The nanobody covered a surface of the sulfur carrier protein ThiS from Mogibacterium made of two helical stretches, a short piece of strand and the loops nearby. Isoleucine, methionine and leucine gave this surface a greasy character, interrupted by serines, charged side chains and exposed backbone groups.

Target sequence: MTAANKRIEGNRQIIKSIMKGGENLIKVNGKEIEYTSGMTVQDLVISLSYSTSCIAVERLGEIIPKKNYADTLINDGDKIEIVCLMGGG

Starting nanobody: QVQLQESGGGLVQAGDSLRLSCTTSGSSISRHAIGWFRQAPGEEREFGASIYSDGRTNYADSVKGRFTISRDNAKNTVYLQMNSLKAEDTAVYYCAAVPLASLHIEDGELYWGQGTQVTVSS

A model of the two together, with the target as the first chain:
């Protein structure tokens, strides 16, 4: 186990403490993901390491235009599908 | 990148109140969750309170009802109002910030202030 791995684990515990007030979950591509109040679609996709230039986001059956990512709040119980528009590999 | 600076610590008597401030620079706090932690000598850093970007709050049981966290986005400042202070509240108090866009990143970013000492005498 490296020192970098220990720092990452310590940060996760601190981050979890800060976020503990929400057992708020959403589904992203069928997987339950924690979110925090005030989070936007843009915050979410960036935090999940997607490039916004090559994805489409569907929320509850509705495509979210890229121009609206920063203004669209995540709601409790949202079902989100993120699709990479560039196939391959 | 965000820099944090705590202030407002000091020496008070048990039963007194004290208000800590955490001021940010380099970035707006509007897209961050902010937490207060404390560390007594020889102990690990302990969670106290947090406030989300939309103003909702979370408290550890040991401080619930006595401490109040709040935010003033116009001043880029988060406050911790501490009432009914006890000797066991003596610690260095740290603020921490989590950018919402890094919440799920495996090596997610976490920023700390340098700390402010709170000492509660009997």
């Amino acid at each position: 186990m490296t020192a970098a791995n220990k720092r990452i684990e310590g940060n996760r515990q601190i981050i979890k403490s800060i976020m503990k007030g929400g057992e708020n979950l959403i589904k992203v591509n069928g997987k339950e993901i924690e979110y925090t109040s005030g989070m936007t679609v843009q915050d979410l996709v960036i935090s999940l390491s997607y490039s916004t230039s090559c994805i489409a986001v569907e929320r509850l059956g509705e495509i979210i235009p890229k121009k609206n990512y920063a203004d669209t709040l995540i709601n409790d119980g949202d079902k989100i599908e993120i699709v990479c528009l560039m196939g391959g590999g | 990148q965000v820099q944090l600076q705590e202030s407002g610590g000091g020496l008070v008597q048990a039963g007194d109140s004290l208000r800590l401030s955490c001021t940010t620079s380099g970035s707006s706090i509007s897209r961050h969750a902010i937490g207060w932690f404390r560390q007594a000598p020889g102990e690990e850093r302990e969670f106290g309170a947090s406030i989300y970007s939309d103003g909702r709050t979370n408290y550890a049981d040991s401080v619930k009802g006595r401490f109040t966290i709040s935010r003033d986005n116009a001043k880029n400042t988060v406050y911790l109002q501490m009432n009914s202070l006890k000797a066991e509240d003596t610690a260095v108090y740290y603020c921490a910030a989590v950018p919402l866009a890094s919440l799920h990143i495996e090596d997610g970013e976490l920023y700390w202030g340098q700390g402010t000492q709170v000492t509660v005498s009997s």

All structures and outcomes here were predicted computationally, and none was verified by experiment. Residues are numbered sequentially along each chain, not by an antibody scheme. Each variant carried one replacement in the nanobody and was compared with the parent, the highest-ranking design at that point.

The first replacement, Ala101→Leu, enlarged a CDR3 residue that lay against target Ile46 and shared a backbone hydrogen bond with target Ser47. The variant ranked lower and could not be placed reliably on ThiS. With the backbones so close, leucine probably lacked room.

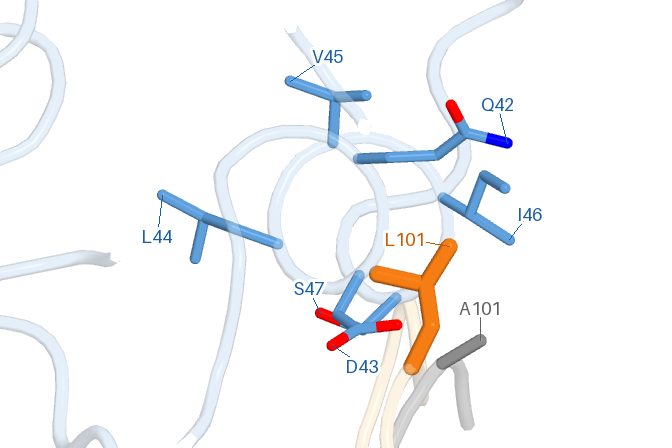
Ala101→Leu overlaid on the parent's pose near target Ile46 and Ser47, with the old side chain gray, the new one orange and target residues blue. In every panel, a dashed line is a polar contact in that particular model; the description keeps to bonds found in a majority of the models.

In CDR1, Arg31→Tyr exchanged a side chain that formed a salt bridge with target Asp43 and a hydrogen bond to the backbone of target Gly38. This was predicted to be harmful, and the binding geometry became uncertain. Uncharged tyrosine cannot replace the ion pair, a likely cause.

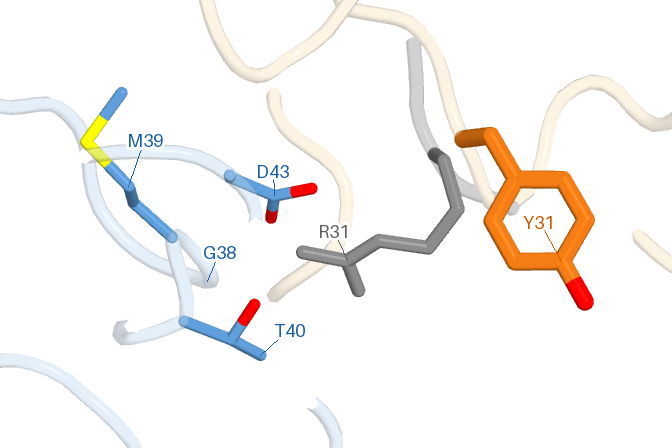
Arg31→Tyr overlaid on the parent's pose beside target Gly38 and Asp43.

Leu103→Pro altered a CDR3 residue nestled among target Met19, Thr36 and Met39. The variant underperformed in silico, with no dependable model of the complex. Proline has less reach than leucine and constrains the backbone, and either could have disturbed this contact.

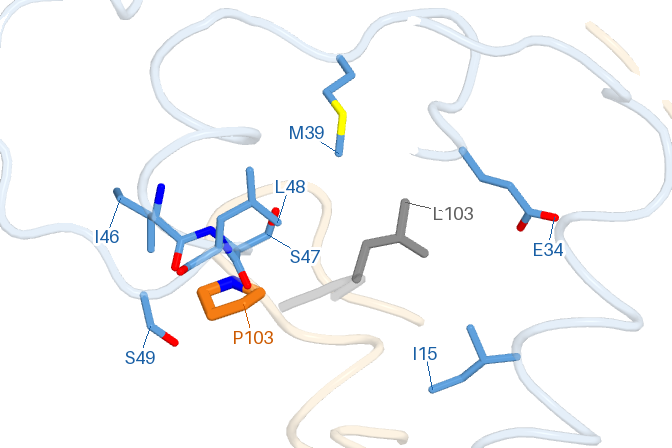
Leu103→Pro overlaid on the parent's pose near target Met39 and Ser47.

Nearby, Leu100→Trp put a double ring where leucine had rested on target Thr36 and Asp43. Predicted affinity decreased, and the nanobody's position was left in doubt. The rigid indole may have been too large for the site.

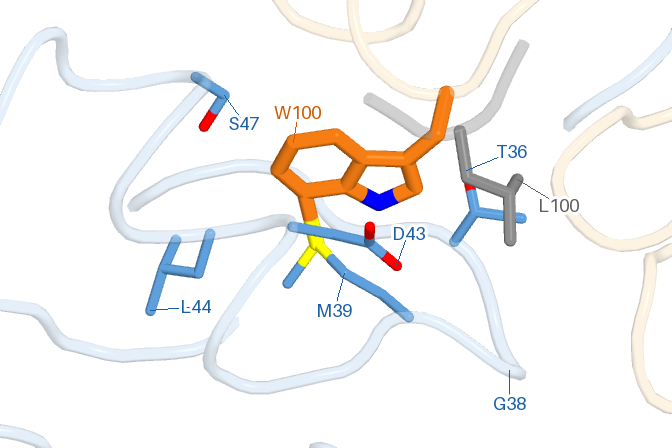
Leu100→Trp with target Thr36, Met39 and Asp43.

His104→Trp changed a CDR3 residue that touched target Ile33, Glu34, Ser47 and Leu48 and donated a hydrogen bond to the Glu34 backbone. The variant was predicted to bind worse, and no convincing arrangement emerged. Tryptophan also has a ring NH, but probably could not present it in the same place.

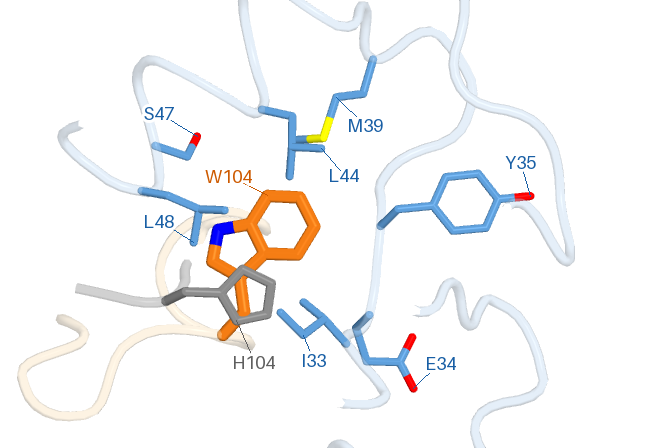
His104→Trp among target Ile33, Glu34, Ser47 and Leu48.

Ala101→Val returned to the alanine beside target Ile46 and Ser47 with a more modest increase in size. It ranked below the parent, without a trustworthy placement. Like leucine, branched valine may have crowded the target helix.

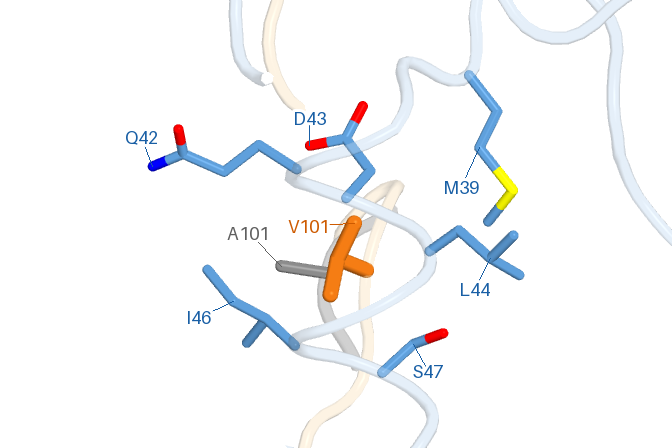
Ala101→Val overlaid on the parent's pose near target Asp43, Ile46 and Ser47.

Leu103→Thr offered a shorter, partly polar side chain in place of the leucine contacting target Met19, Thr36 and Met39. The replacement was predicted to be harmful and left the complex poorly defined. Taken with proline, it suggested that the methionines needed leucine's nonpolar reach.

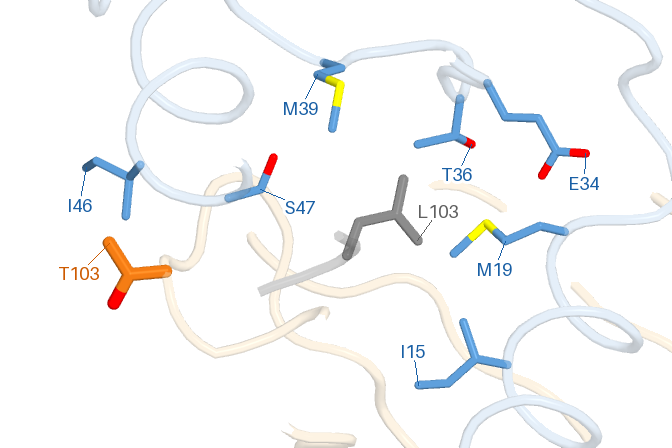
Leu103→Thr overlaid on the parent's pose near target Met19, Thr36 and Met39.

Gly35→Phe added a ring at the end of CDR1, where glycine had only grazed target Ile18. The change was predicted to be harmless but no improvement, and it was not kept. The ring met target Ile15, Ile18 and Met19, while the nanobody's Phe37 lost touch with target Ser17 and Ile18, and its Phe47 with Ser17. The new packing apparently just offset the old.

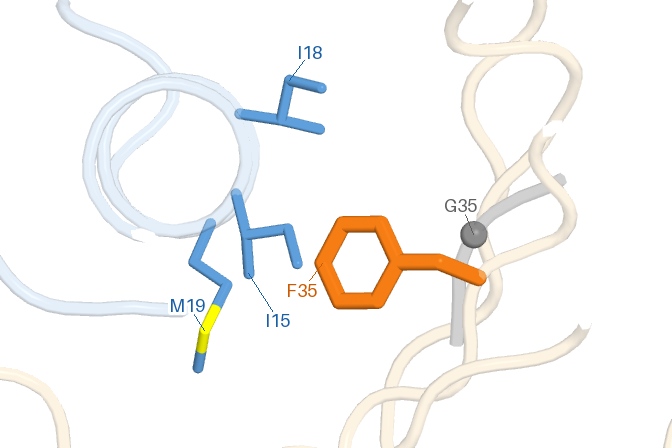
Gly35→Phe against target Ile15, Ile18 and Met19.

In CDR3, Gly108→Ser modified a residue in faint contact with target Asn11 and Ile15. The variant underperformed in silico, and its docking was unresolved. A hydroxyl may have been a poor neighbor for the isoleucine, although such slight contacts explained little.

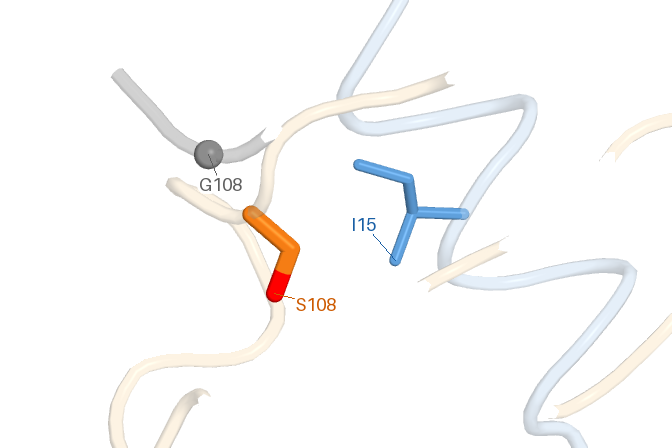
Gly108→Ser next to target Ile15.

Val98→Tyr enlarged a CDR3 side chain that leaned on target Ile15. Predicted affinity fell, and no reliable complex was obtained. A compact aliphatic group presumably fitted against this helix more easily than a long, hydroxyl-tipped ring.

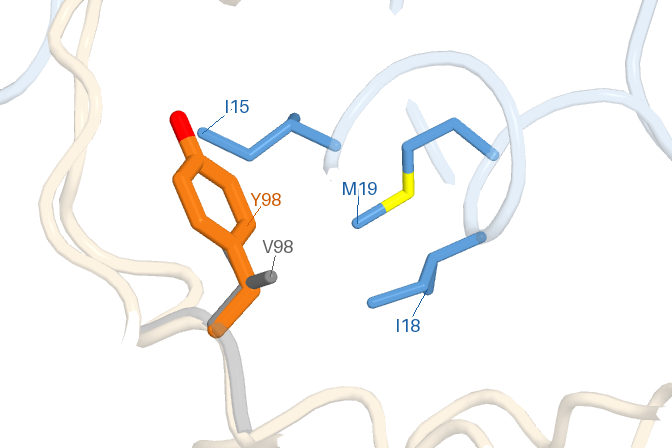
Val98→Tyr overlaid on the parent's pose by target Ile15, Ile18 and Met19.

Asn58→Glu introduced a negative charge in CDR2, where asparagine had lain against target Gly21. The variant outperformed the parent in silico and took its place. The glutamate itself made no consistent contact, but the interface shifted. The nanobody's Tyr52 traded a hydrogen bond to the backbone of target Gly22 for one to that of Lys20, its Leu100 reached target Met39, and its Leu103 reached target Tyr35, while its Phe37 left target Ser17. This adjustment, or a longer-range attraction to target Lys20, may have accounted for the gain.

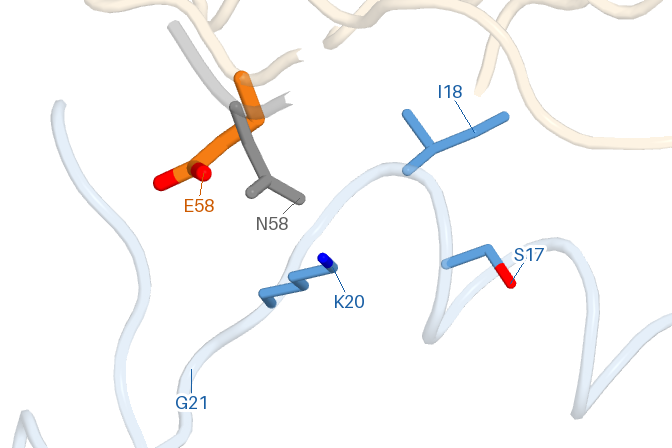
Asn58→Glu near target Lys20 and Gly21.

On the Glu58 parent, His104→Phe revisited the histidine that sat among target Ile33, Ser47 and Leu48 and hydrogen-bonded to the backbone of target Glu34. The variant was predicted to bind much worse and had no well-defined position. Phenylalanine cannot donate that bond, so both it and tryptophan pointed to a need for a small ring with a correctly placed donor.

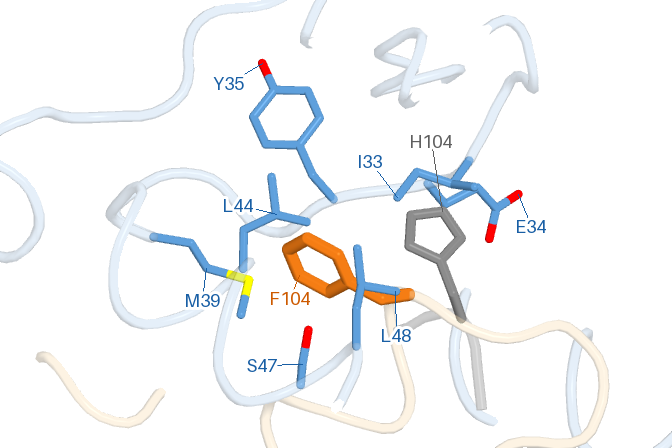
His104→Phe among target Ile33, Glu34, Ser47 and Leu48.

Asp54→Pro replaced a CDR2 residue that hydrogen-bonded to target Ser37 and lay against Ser37 and Gly38. It ranked far lower, and the modelled complex was unreliable. Proline removed the hydrogen-bonding carboxylate and may also have distorted the CDR2 turn.

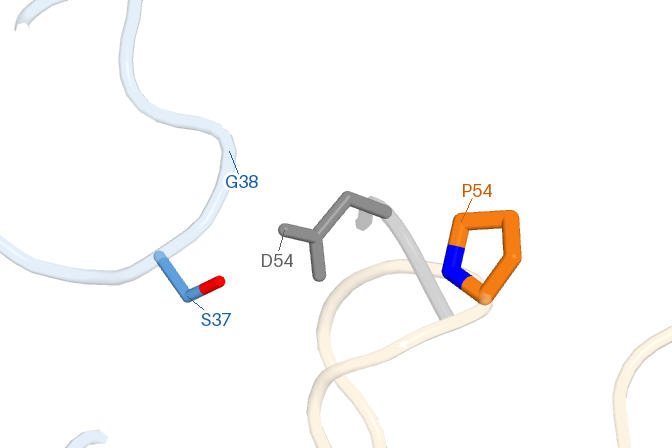
Asp54→Pro overlaid on the parent's pose at target Ser37 and Gly38.

Ala101→Ser added a hydroxyl to the alanine resting on target Ile46. The ranking was essentially unchanged, and the parent was retained. Serine preserved the Ile46 contact. Although leucine and valine had been tried on the earlier parent, the comparison suggested that size mattered more here than polarity.

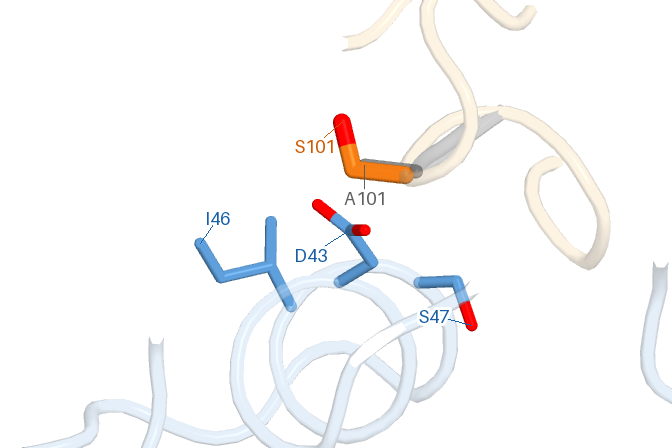
Ala101→Ser beside target Asp43, Ile46 and Ser47.

Ile105→Pro changed a CDR3 residue in contact with target Ser47. Predicted affinity decreased sharply, and no credible binding mode was found. Proline lacks a backbone NH and restricts the chain, so it may have bent the loop just after the nanobody's Leu103 and His104.

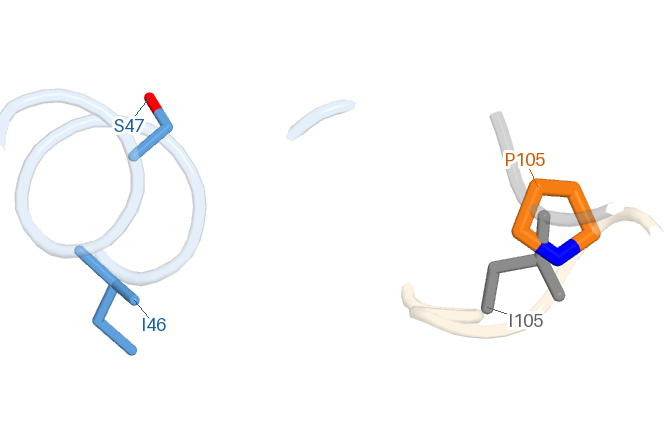
Ile105→Pro near target Ile46 and Ser47.

Gly108→Pro brought the same ring to the glycine that now only brushed target Ile15. This was predicted to be helpful, and the variant became the parent. Proline settled against target Arg12 and Ile15, and the neighboring Asp107 gained a salt bridge with target Arg7. The nanobody's Phe37 and Leu100 regained contact with target Ser17 and Thr36, respectively. Unlike serine, proline offered a nonpolar surface to the helix, and it may have stiffened the loop in a useful shape.

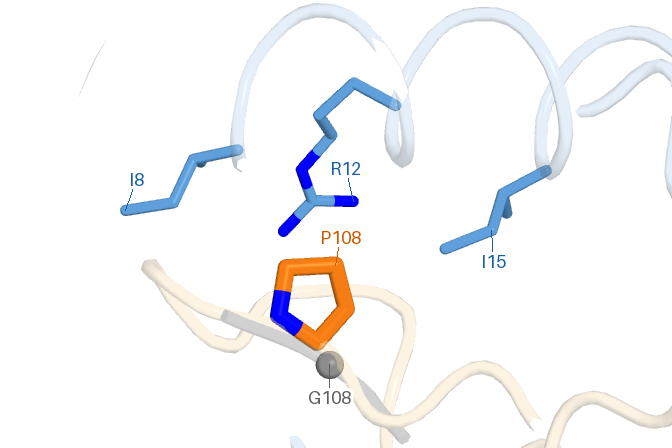
Gly108→Pro by target Ile8, Arg12 and Ile15.

Ile105→Arg was made on the parent carrying Glu58 and Pro108, in which the isoleucine's backbone hydrogen-bonded to target Arg12. The variant ranked higher and was kept. Arginine made only glancing contact with target Arg12, Ile46 and Ser47. However, the nanobody's His104 gained a hydrogen bond to target Ser47, and the backbone of its Glu106 gained one to Arg12. Its Leu103 lost a backbone bond to Arg12 and contact with target Tyr35, and His104 no longer pressed against target Glu34. The benefit probably came from a resettling of the loop, which arginine allowed and proline may have prevented.

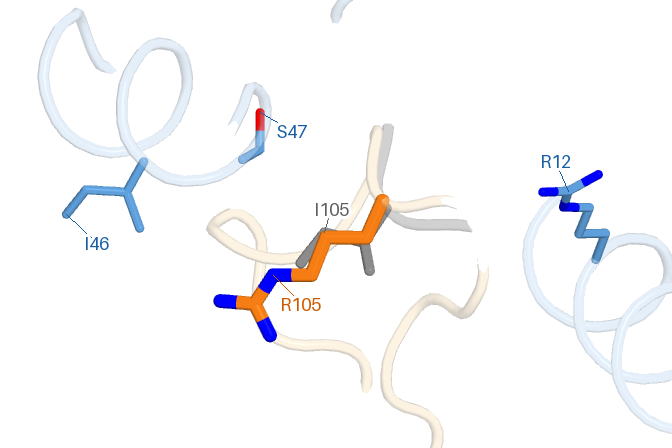
Ile105→Arg near target Arg12, Ile46 and Ser47.

This last variant, combining Asn58→Glu, Gly108→Pro and Ile105→Arg, was the best overall. It ranked far above the starting nanobody, and its interface was predicted with confidence, with Glu58 now lying against target Lys20.

Final nanobody: QVQLQESGGGLVQAGDSLRLSCTTSGSSISRHAIGWFRQAPGEEREFGASIYSDGRTEYADSVKGRFTISRDNAKNTVYLQMNSLKAEDTAVYYCAAVPLASLHREDPELYWGQGTQVTVSS

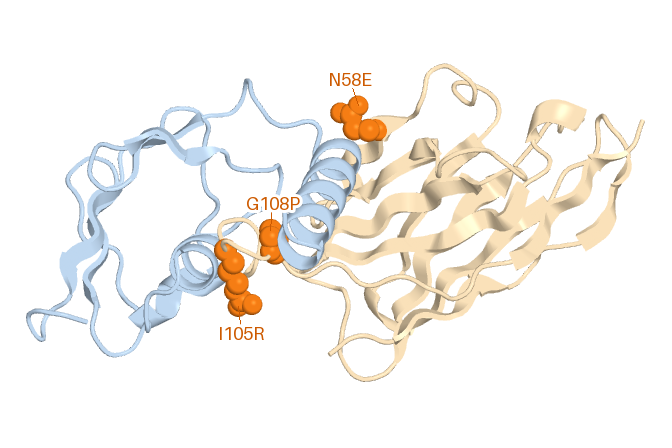
The final complex, with ThiS pale blue, the nanobody pale orange and the side chains that differ from the start as orange spheres.

For this surface of ThiS, the predictions favored closely fitted nonpolar side chains bordered by specific polar contacts. Target Ile14, Ile15, Ile18 and Met19 were covered by the nanobody's Phe37, Tyr52, Val98, Pro108, Leu110 and Trp112. Leucines at nanobody positions 100 and 103 suited target Thr36 and Met39, and position 101 called for alanine or serine beside target Ile46. Among the polar contacts, Arg31 paired with target Asp43, Asp54 with target Ser37, and Asp107 with target Arg7, while His104 bonded to target Ser47 and the Glu34 backbone. Glu58 and Arg105 were also favored, apparently for indirect effects.

The predictions argued against extra bulk at nanobody positions 98, 100 and 101, shorter side chains at 103, larger aromatic rings at 104, and tyrosine in place of Arg31. A ring at 35 merely exchanged contacts. Proline was disfavored at 54, 103 and 105, but at 108, where it could lie against the target helix, it was preferred to glycine, whereas serine was not.